User: The target is a TnsD family Tn7-like transposition protein from Gammaproteobacteria, and the design is a 66-residue minibinder.

Target sequence: MATYGGQFTLTLSEIYRLTGKSRCYLRRLALLNDIPLKLKPKKLTGECQKRIIGLAYAGMHRKAISERCGIGIGSVEQVISSQPGLVEHRKRCHWESKRRRCRLEIAKYLKSHPGALRRDCKAQCNAAFFWLYLNDPIWLDSALPEPIKPAGRYPNC

Starting binder: QSEREEMLFEVMKEILEYEYPDVEFKSEEEIREFFNEFLEWAGGDSEDNPLSAYDIDNFLEDVFGQ

Backbone model:
Amino acid sequence: MATYGGQFTLTLSEIYRLTGKSRCYLRRLALLNDIPLKLKPKKLTGECQKRIIGLAYAGMHRKAISERCGIGIGSVEQVISSQPGLVEHRKRCHWESKRRRCRLEIAKYLKSHPGALRRDCKAQCNAAFFWLYLNDPIWLDSALPEPIKPAGRYPNC
Amino acid sequence: QSEREEMLFEVMKEILEYEYPDVEFKSEEEIREFFNEFLEWAGGDSEDNPLSAYDIDNFLEDVFGQ
Repeated sequence: MATYGGQFTLTLSEIYRLTGKSRCYLRRLALLNDIPLKLKPKKLTGECQKRIIGLAYAGMHRKAISERCGIGIGSVEQVISSQPGLVEHRKRCHWESKRRRCRLEIAKYLKSHPGALRRDCKAQCNAAFFWLYLNDPIWLDSALPEPIKPAGRYPNC
Repeated sequence: QSEREEMLFEVMKEILEYEYPDVEFKSEEEIREFFNEFLEWAGGDSEDNPLSAYDIDNFLEDVFGQ
């Protein structure tokens, strides 16, 4: 490694070839050790483009793709936006992950609080509750405790 | 289903290596068992409700708490 405050003259590919470590690992190691490393981005090839598309379809964050592939984030964004259906697919993946996270938050709260009412869930899991109310209301209604019935609240004596 | 699960397993290994370098597993079998915990946490993968790296990120955040 170069001295602190200096710049490496070696490319990521040269360091990888010499050490057998990935670009992602080497960049992470340099950041963790506060080494100012100026590595030139890898040029976009057909194989790199295929890898970017594959990782993007998996739902990996654009910054993570950029770092792992050694490609500038602008080029990653251009590849993603140019691939038919990929932006829409990623939006679906993100939406599904949000739905799953919100559903899990509600389920965890209700399991921990068996006597909870709907208003308790709304108050304690506010953001998740409202997200599900707007985006997944059938599931939310089925998951919540039954509403308090007015007749059950005031006995007819 | 198994092809998507293997892809997700490989993605989880990459995320663990990069984002959680202080977390050590004794073997690939131990990582596989951890990945199975992720699948149970998520309720399984399906065409109607596909898992993604977004879910892996959420799971790891939940487990390691950073």

What is the site like?

Advisor: It is mostly helical, with a short loop and many basic side chains. All structures and effects discussed here come from computation, not from experiment. Each mutant is built on, and compared with, the best design so far, called the parent sequence.

User: What does Ala53Ser do, in the binder's third helix?

Advisor: The predicted effect is negative, so alanine stays. Ala53 rests on target Gly59 and forms a backbone hydrogen bond with target Ala58. Serine keeps this arrangement and adds hydrogen bonds to the backbone of target Gly59 and Met60, so the contacts alone don't explain the loss. Burying a hydroxyl here may cost more than those bonds repay.

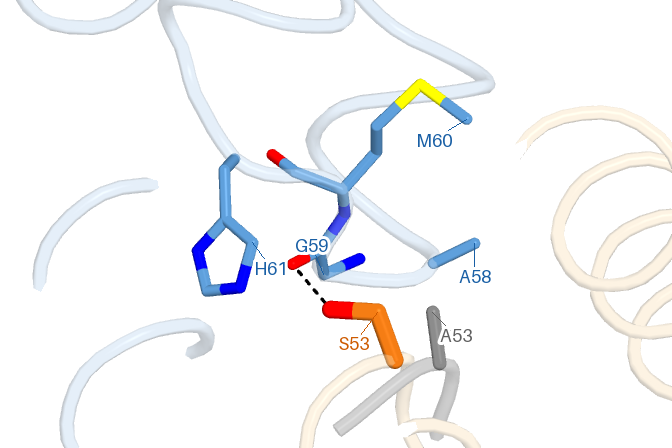
Ala53Ser, with the old side chain in gray, the new one in orange, and target Ala58, Gly59, Met60 and His61 in blue. Each close-up shows one of several predicted models, with close polar atoms joined by dashes; the text counts only contacts that most of the models share.

User: And Ala53Leu, at the same position?

Advisor: It is predicted to be strongly deleterious, and the binder can no longer be placed reliably on the target. Since the two backbones meet here, there is probably little room for anything larger than alanine's methyl group, which would also fit the serine result.

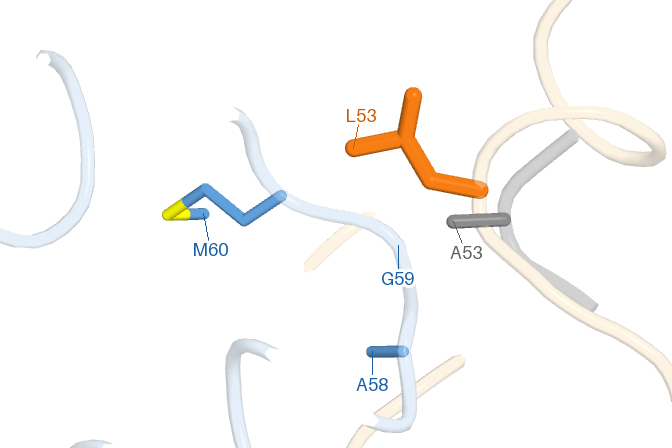
Ala53Leu beside target Ala58, Gly59 and Met60.

User: How does Asn49Ser fare, in the loop before the third helix?

Advisor: This swap is computed to be favorable, and the mutant becomes the parent sequence. Asparagine hydrogen-bonds to target Arg99 and Arg100. Serine bonds to target Glu96 and Arg100 instead, and the backbone bond to Arg100 persists. Binder Ala53 also gains contact with target Met60. The shorter polar side chain may let the loop settle more comfortably against the target helix.

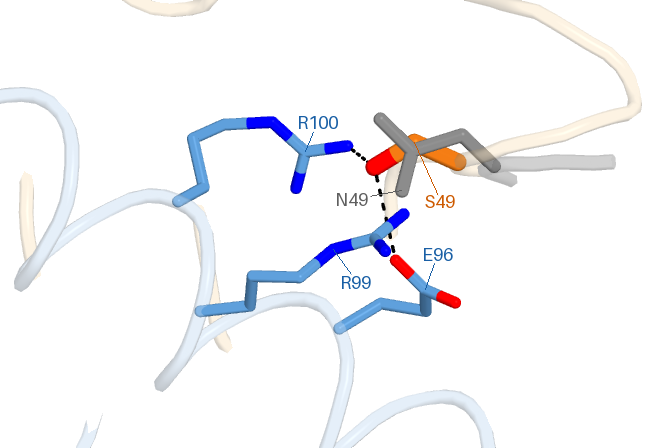
Asn49Ser with target Glu96, Arg99 and Arg100.

User: What about Ser52Ile, further along that loop?

Advisor: The mutant is expected to be a much weaker binder and is set aside. Ser52 lies against target Cys93, whereas isoleucine yields no dependable model of the complex. A bulky, branched side chain probably cannot fit where the loop runs so close to the target.

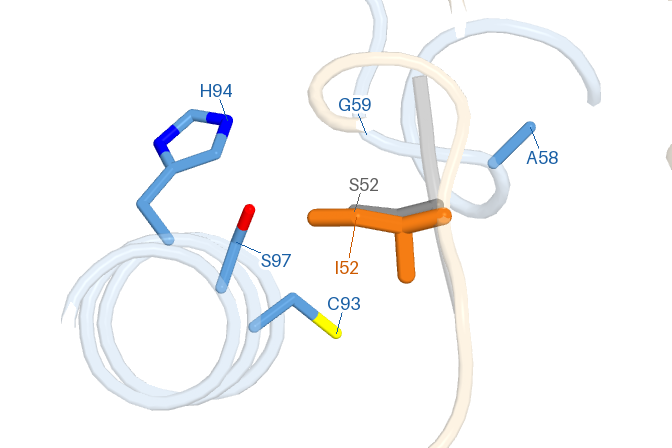
Ser52Ile among target Ala58, Gly59, Cys93, His94 and Ser97.

User: What happens with Asp55Ala, in the third helix?

Advisor: The predicted effect is strongly negative, and Asp55 is retained. The aspartate sits against target Ser97 and Arg100 and forms a salt bridge with that arginine. Alanine has neither the charge nor the reach, and the binder's position becomes uncertain, suggesting that the salt bridge helps anchor it.

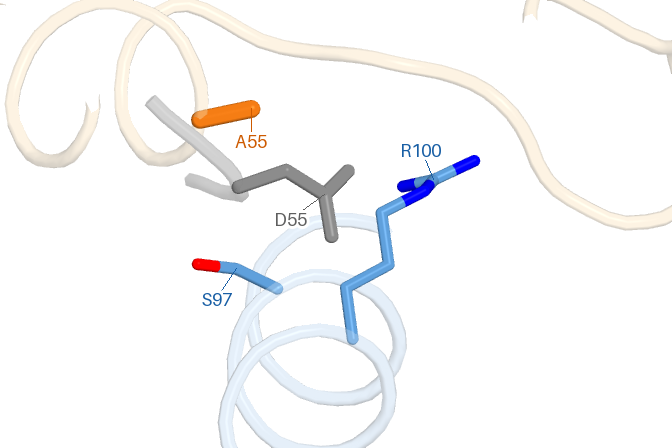
Asp55Ala next to target Ser97 and Arg100.

User: And its neighbor, with Tyr54Phe?

Advisor: That is predicted to be neutral, leaving the parent sequence unchanged. Both rings lie against target Gly59, Cys93 and His94. Phenylalanine gives up the hydrogen bond to target Arg90 and picks up target His61, while binder Ala53 loses touch with target Met60. The ring seems to matter more than its hydroxyl.

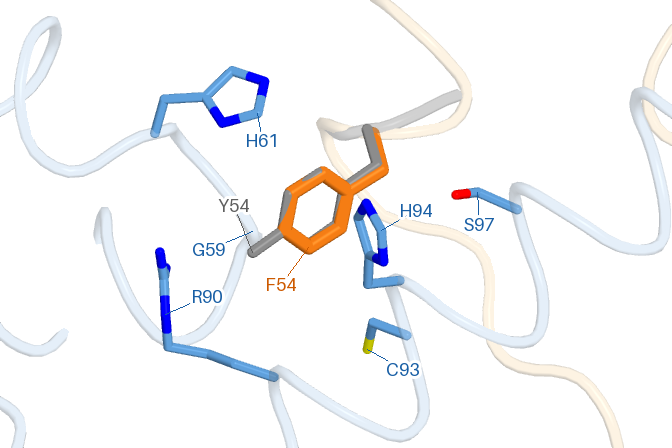
Tyr54Phe with target Gly59, His61, Arg90, Cys93 and His94.

User: What does Asp55Trp do?

Advisor: It is computed to be highly unfavorable and is not kept. The carboxylate that pairs with target Arg100 is gone, and no trustworthy bound arrangement emerges. Tryptophan can stack on arginine, but here that apparently cannot replace a compact negative charge.

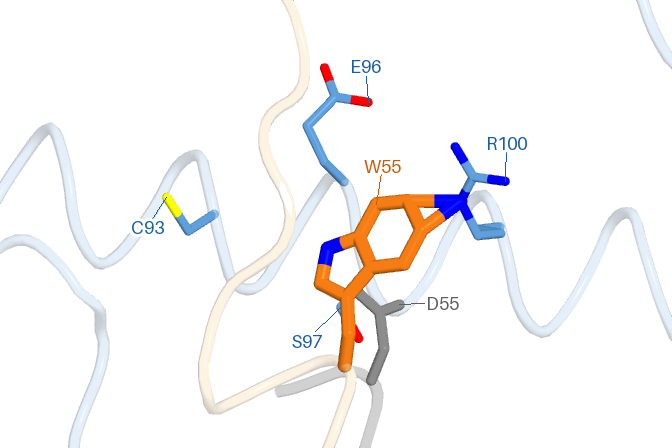
Asp55Trp near target Cys93, Glu96, Ser97 and Arg100.

User: How about Asp55Tyr?

Advisor: A far weaker binder is expected, so aspartate stays. Tyrosine cannot reproduce the salt bridge to target Arg100, and the modelled complex is again unreliable. With small and large replacements faring so poorly, the missing charge is the simplest shared explanation, though the rings may also crowd the site.

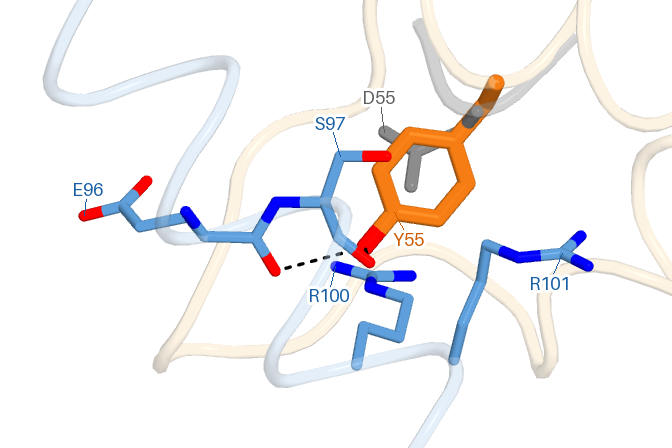
Asp55Tyr near target Glu96, Ser97, Arg100 and Arg101.

User: What is the effect of Asn58Leu, one turn along the helix?

Advisor: It is predicted to be deleterious, and the parent sequence keeps asparagine. Asn58 hydrogen-bonds to target Arg101, while leucine only leans against it. A polar partner appears to suit this charged side chain better than a hydrophobic one.

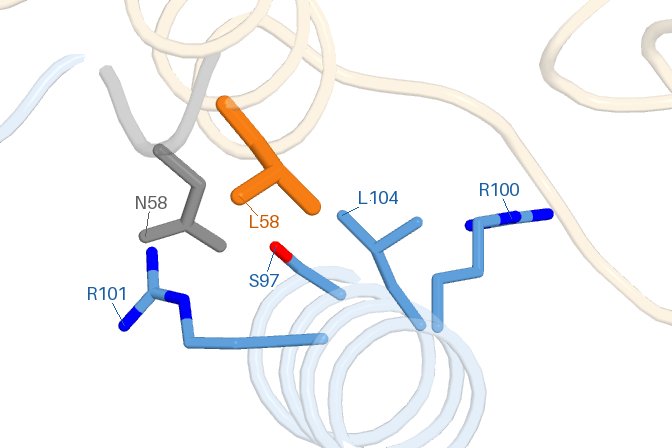
Asn58Leu with target Ser97, Arg100, Arg101 and Leu104.

User: And Pro21Leu, in the loop after the first helix?

Advisor: The prediction is essentially unchanged, so proline remains. Pro21 touches target Arg28, and leucine extends that contact to target Tyr25, Leu29 and Leu32. The broader hydrophobic contact brings no clear benefit, for reasons the contacts don't reveal.

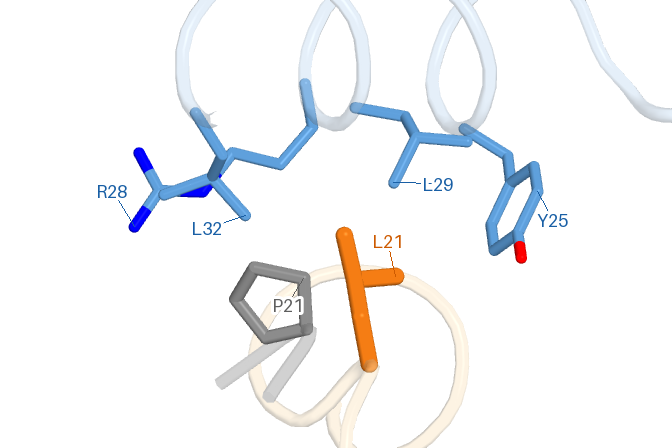
Pro21Leu beside target Tyr25, Arg28, Leu29 and Leu32.

User: How does Ser52Thr compare with the parent sequence?

Advisor: It is computed to be very unfavorable and is dropped. Threonine still meets target Cys93, as serine does, but binder Pro50 loses its contact with target Arg92. Like isoleucine, threonine branches close to the backbone, so even an added methyl group may be enough to displace the loop.

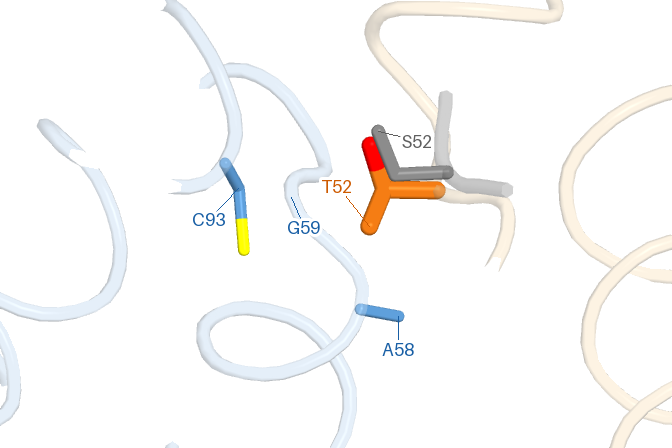
Ser52Thr with target Ala58, Gly59 and Cys93.

User: What about Glu14Arg, in the first helix?

Advisor: The predicted effect is sharply negative, and the swap is not carried forward. Glu14 forms a salt bridge with target Arg68, whereas arginine puts a positive charge beside it, making repulsion a likely cause. Contacts shift elsewhere too: target Met60 meets binder Val11 instead of Ala53, and binder Tyr54 leaves target Gly59.

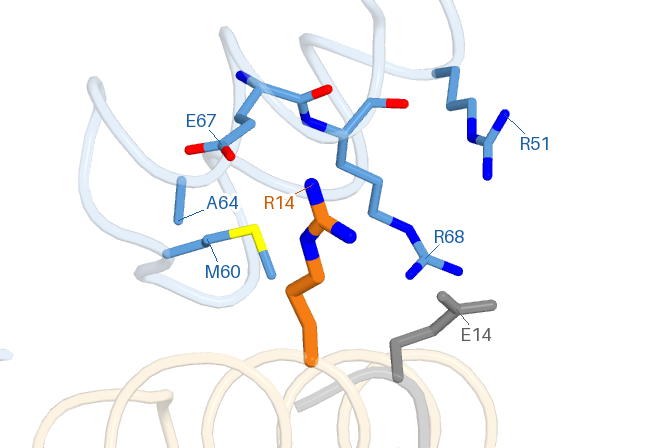
Glu14Arg among target Arg51, Met60, Ala64, Glu67 and Arg68.

User: What does Tyr18Val do, in the same helix?

Advisor: This mutant is expected to bind about as well as the parent sequence, which stays as it is. Tyrosine touches target Cys24 and Glu67 and hydrogen-bonds to the latter. Valine loses that bond but keeps those neighbors and adds target Ala64 and Arg68, while binder Pro50 parts from target Arg92. The gains and losses may cancel.

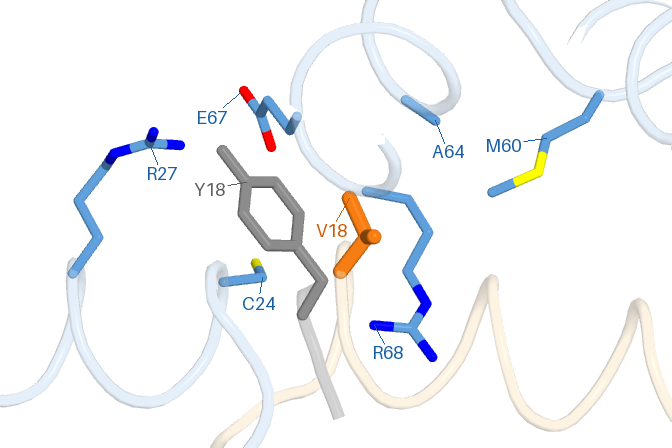
Tyr18Val with target Cys24, Ala64, Glu67 and Arg68.

User: And Glu14Asp?

Advisor: It is predicted to be beneficial and joins Ser49 in the parent sequence. Aspartate preserves glutamate's contact and salt bridge with target Arg68. Binder Glu19 now pairs with that arginine too, and binder Asp57 hydrogen-bonds to target His61, although binder Ala53 loses target Met60. The shorter acid may let the helix sit in a way that brings more negative charge around Arg68.

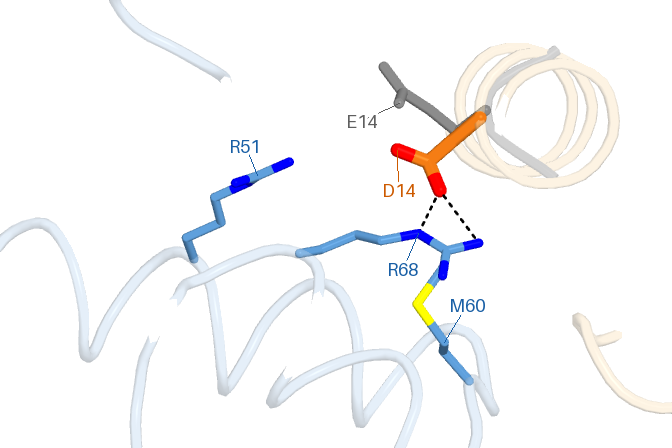
Glu14Asp beside target Arg51, Met60 and Arg68.

User: What happens with Asp14Gly?

Advisor: The mutant is expected to be a much weaker binder, so Asp14 stays. Glycine only grazes target Arg68 and cannot form aspartate's salt bridge. Binder Tyr18 shifts from that arginine to target Glu67, binder Glu19 loses its bridge, and binder Met7 leaves target Ala58. As with arginine here, losing the acid probably hurts, and glycine may also loosen the helix.

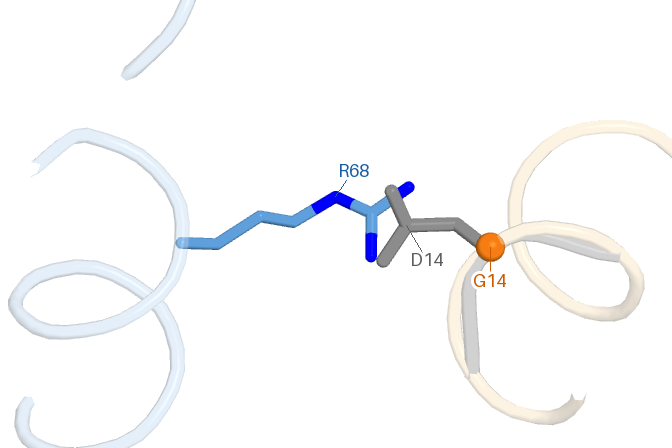
Asp14Gly and target Arg68, with the old binder superimposed on the new pose.

User: How does Asp45Gly fare, in the loop after the second helix?

Advisor: The predicted effect is positive, and this mutant becomes the parent sequence. Asp45 has no lasting contact with the target, and glycine merely brushes target Arg100, so local contacts explain little. Farther away, binder Arg4 hydrogen-bonds to the backbone of target Tyr57 and binder Met7 settles against that tyrosine, while binder Asp57 loses its bond to target His61. Glycine may allow a loop shape that seats the whole binder better.

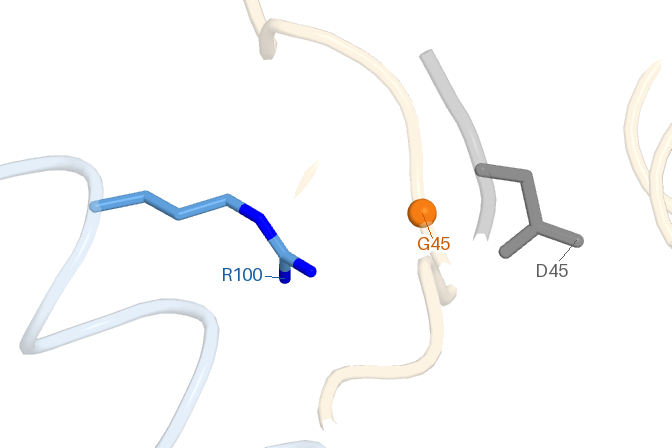
Asp45Gly with target Arg100.

User: What about Glu61Ala, in the third helix?

Advisor: It is computed to be neutral, and glutamate is retained. Alanine removes a salt bridge to target Arg101 and makes no persistent contact of its own, while binder Pro50 gains contact with target Arg92. This bridge seems dispensable, perhaps because binder Asn58 also serves that arginine.

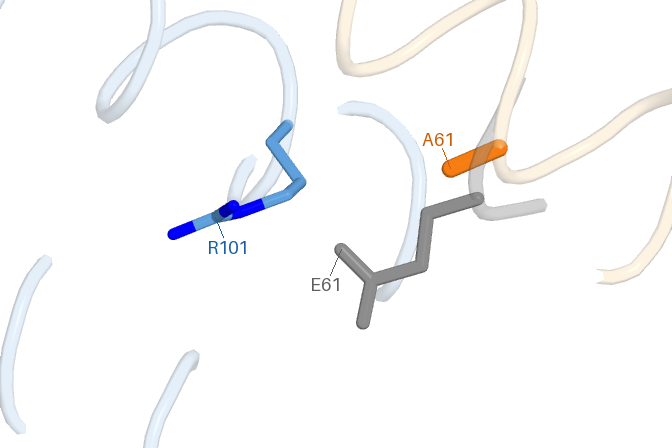
Glu61Ala with target Arg101.

User: Which design is best overall?

Advisor: The one combining Asn49Ser, Glu14Asp and Asp45Gly. It is expected to be a much stronger binder than the starting design, and its interface is predicted with confidence.

Final sequence: QSEREEMLFEVMKDILEYEYPDVEFKSEEEIREFFNEFLEWAGGGSEDSPLSAYDIDNFLEDVFGQ

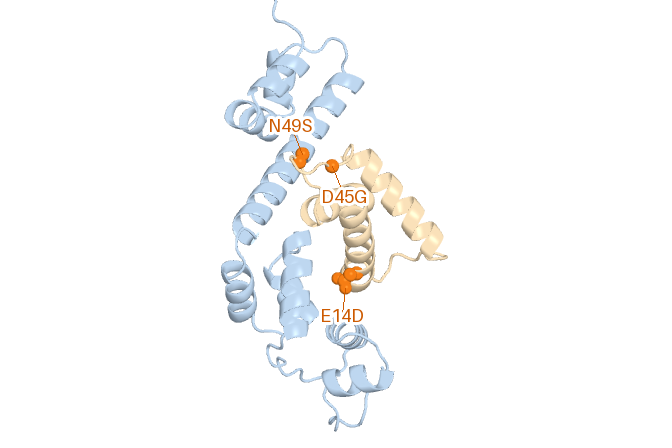
The whole final complex, with the target in pale blue, the binder in pale orange, and the side chains that differ from the start as orange spheres.

User: What does this target want from a binder?

Advisor: The predictions favor acids facing target Arg68 and Arg100. At binder position 14, aspartate is preferred over glutamate, with Glu19 in support, and at position 55 aspartate far outperforms every replacement tried. They also favor small residues where the chains come close: binder Ser52 against target Cys93, and binder Ala53 against target Ala58 and Gly59.

Around that core, the preferred binder residues are serine at 49, a hydrogen-bonding asparagine at 58 and glycine at 45, with either tyrosine or phenylalanine at 54. Positions 18, 21 and 61 tolerate the swaps tried, so an added contact or a salt bridge does not always matter.

The predictions argue against removing the negative charge at binder positions 14 and 55, adding bulk or branching at 52 and 53, and trading the polar contact at 58 for a hydrophobic one.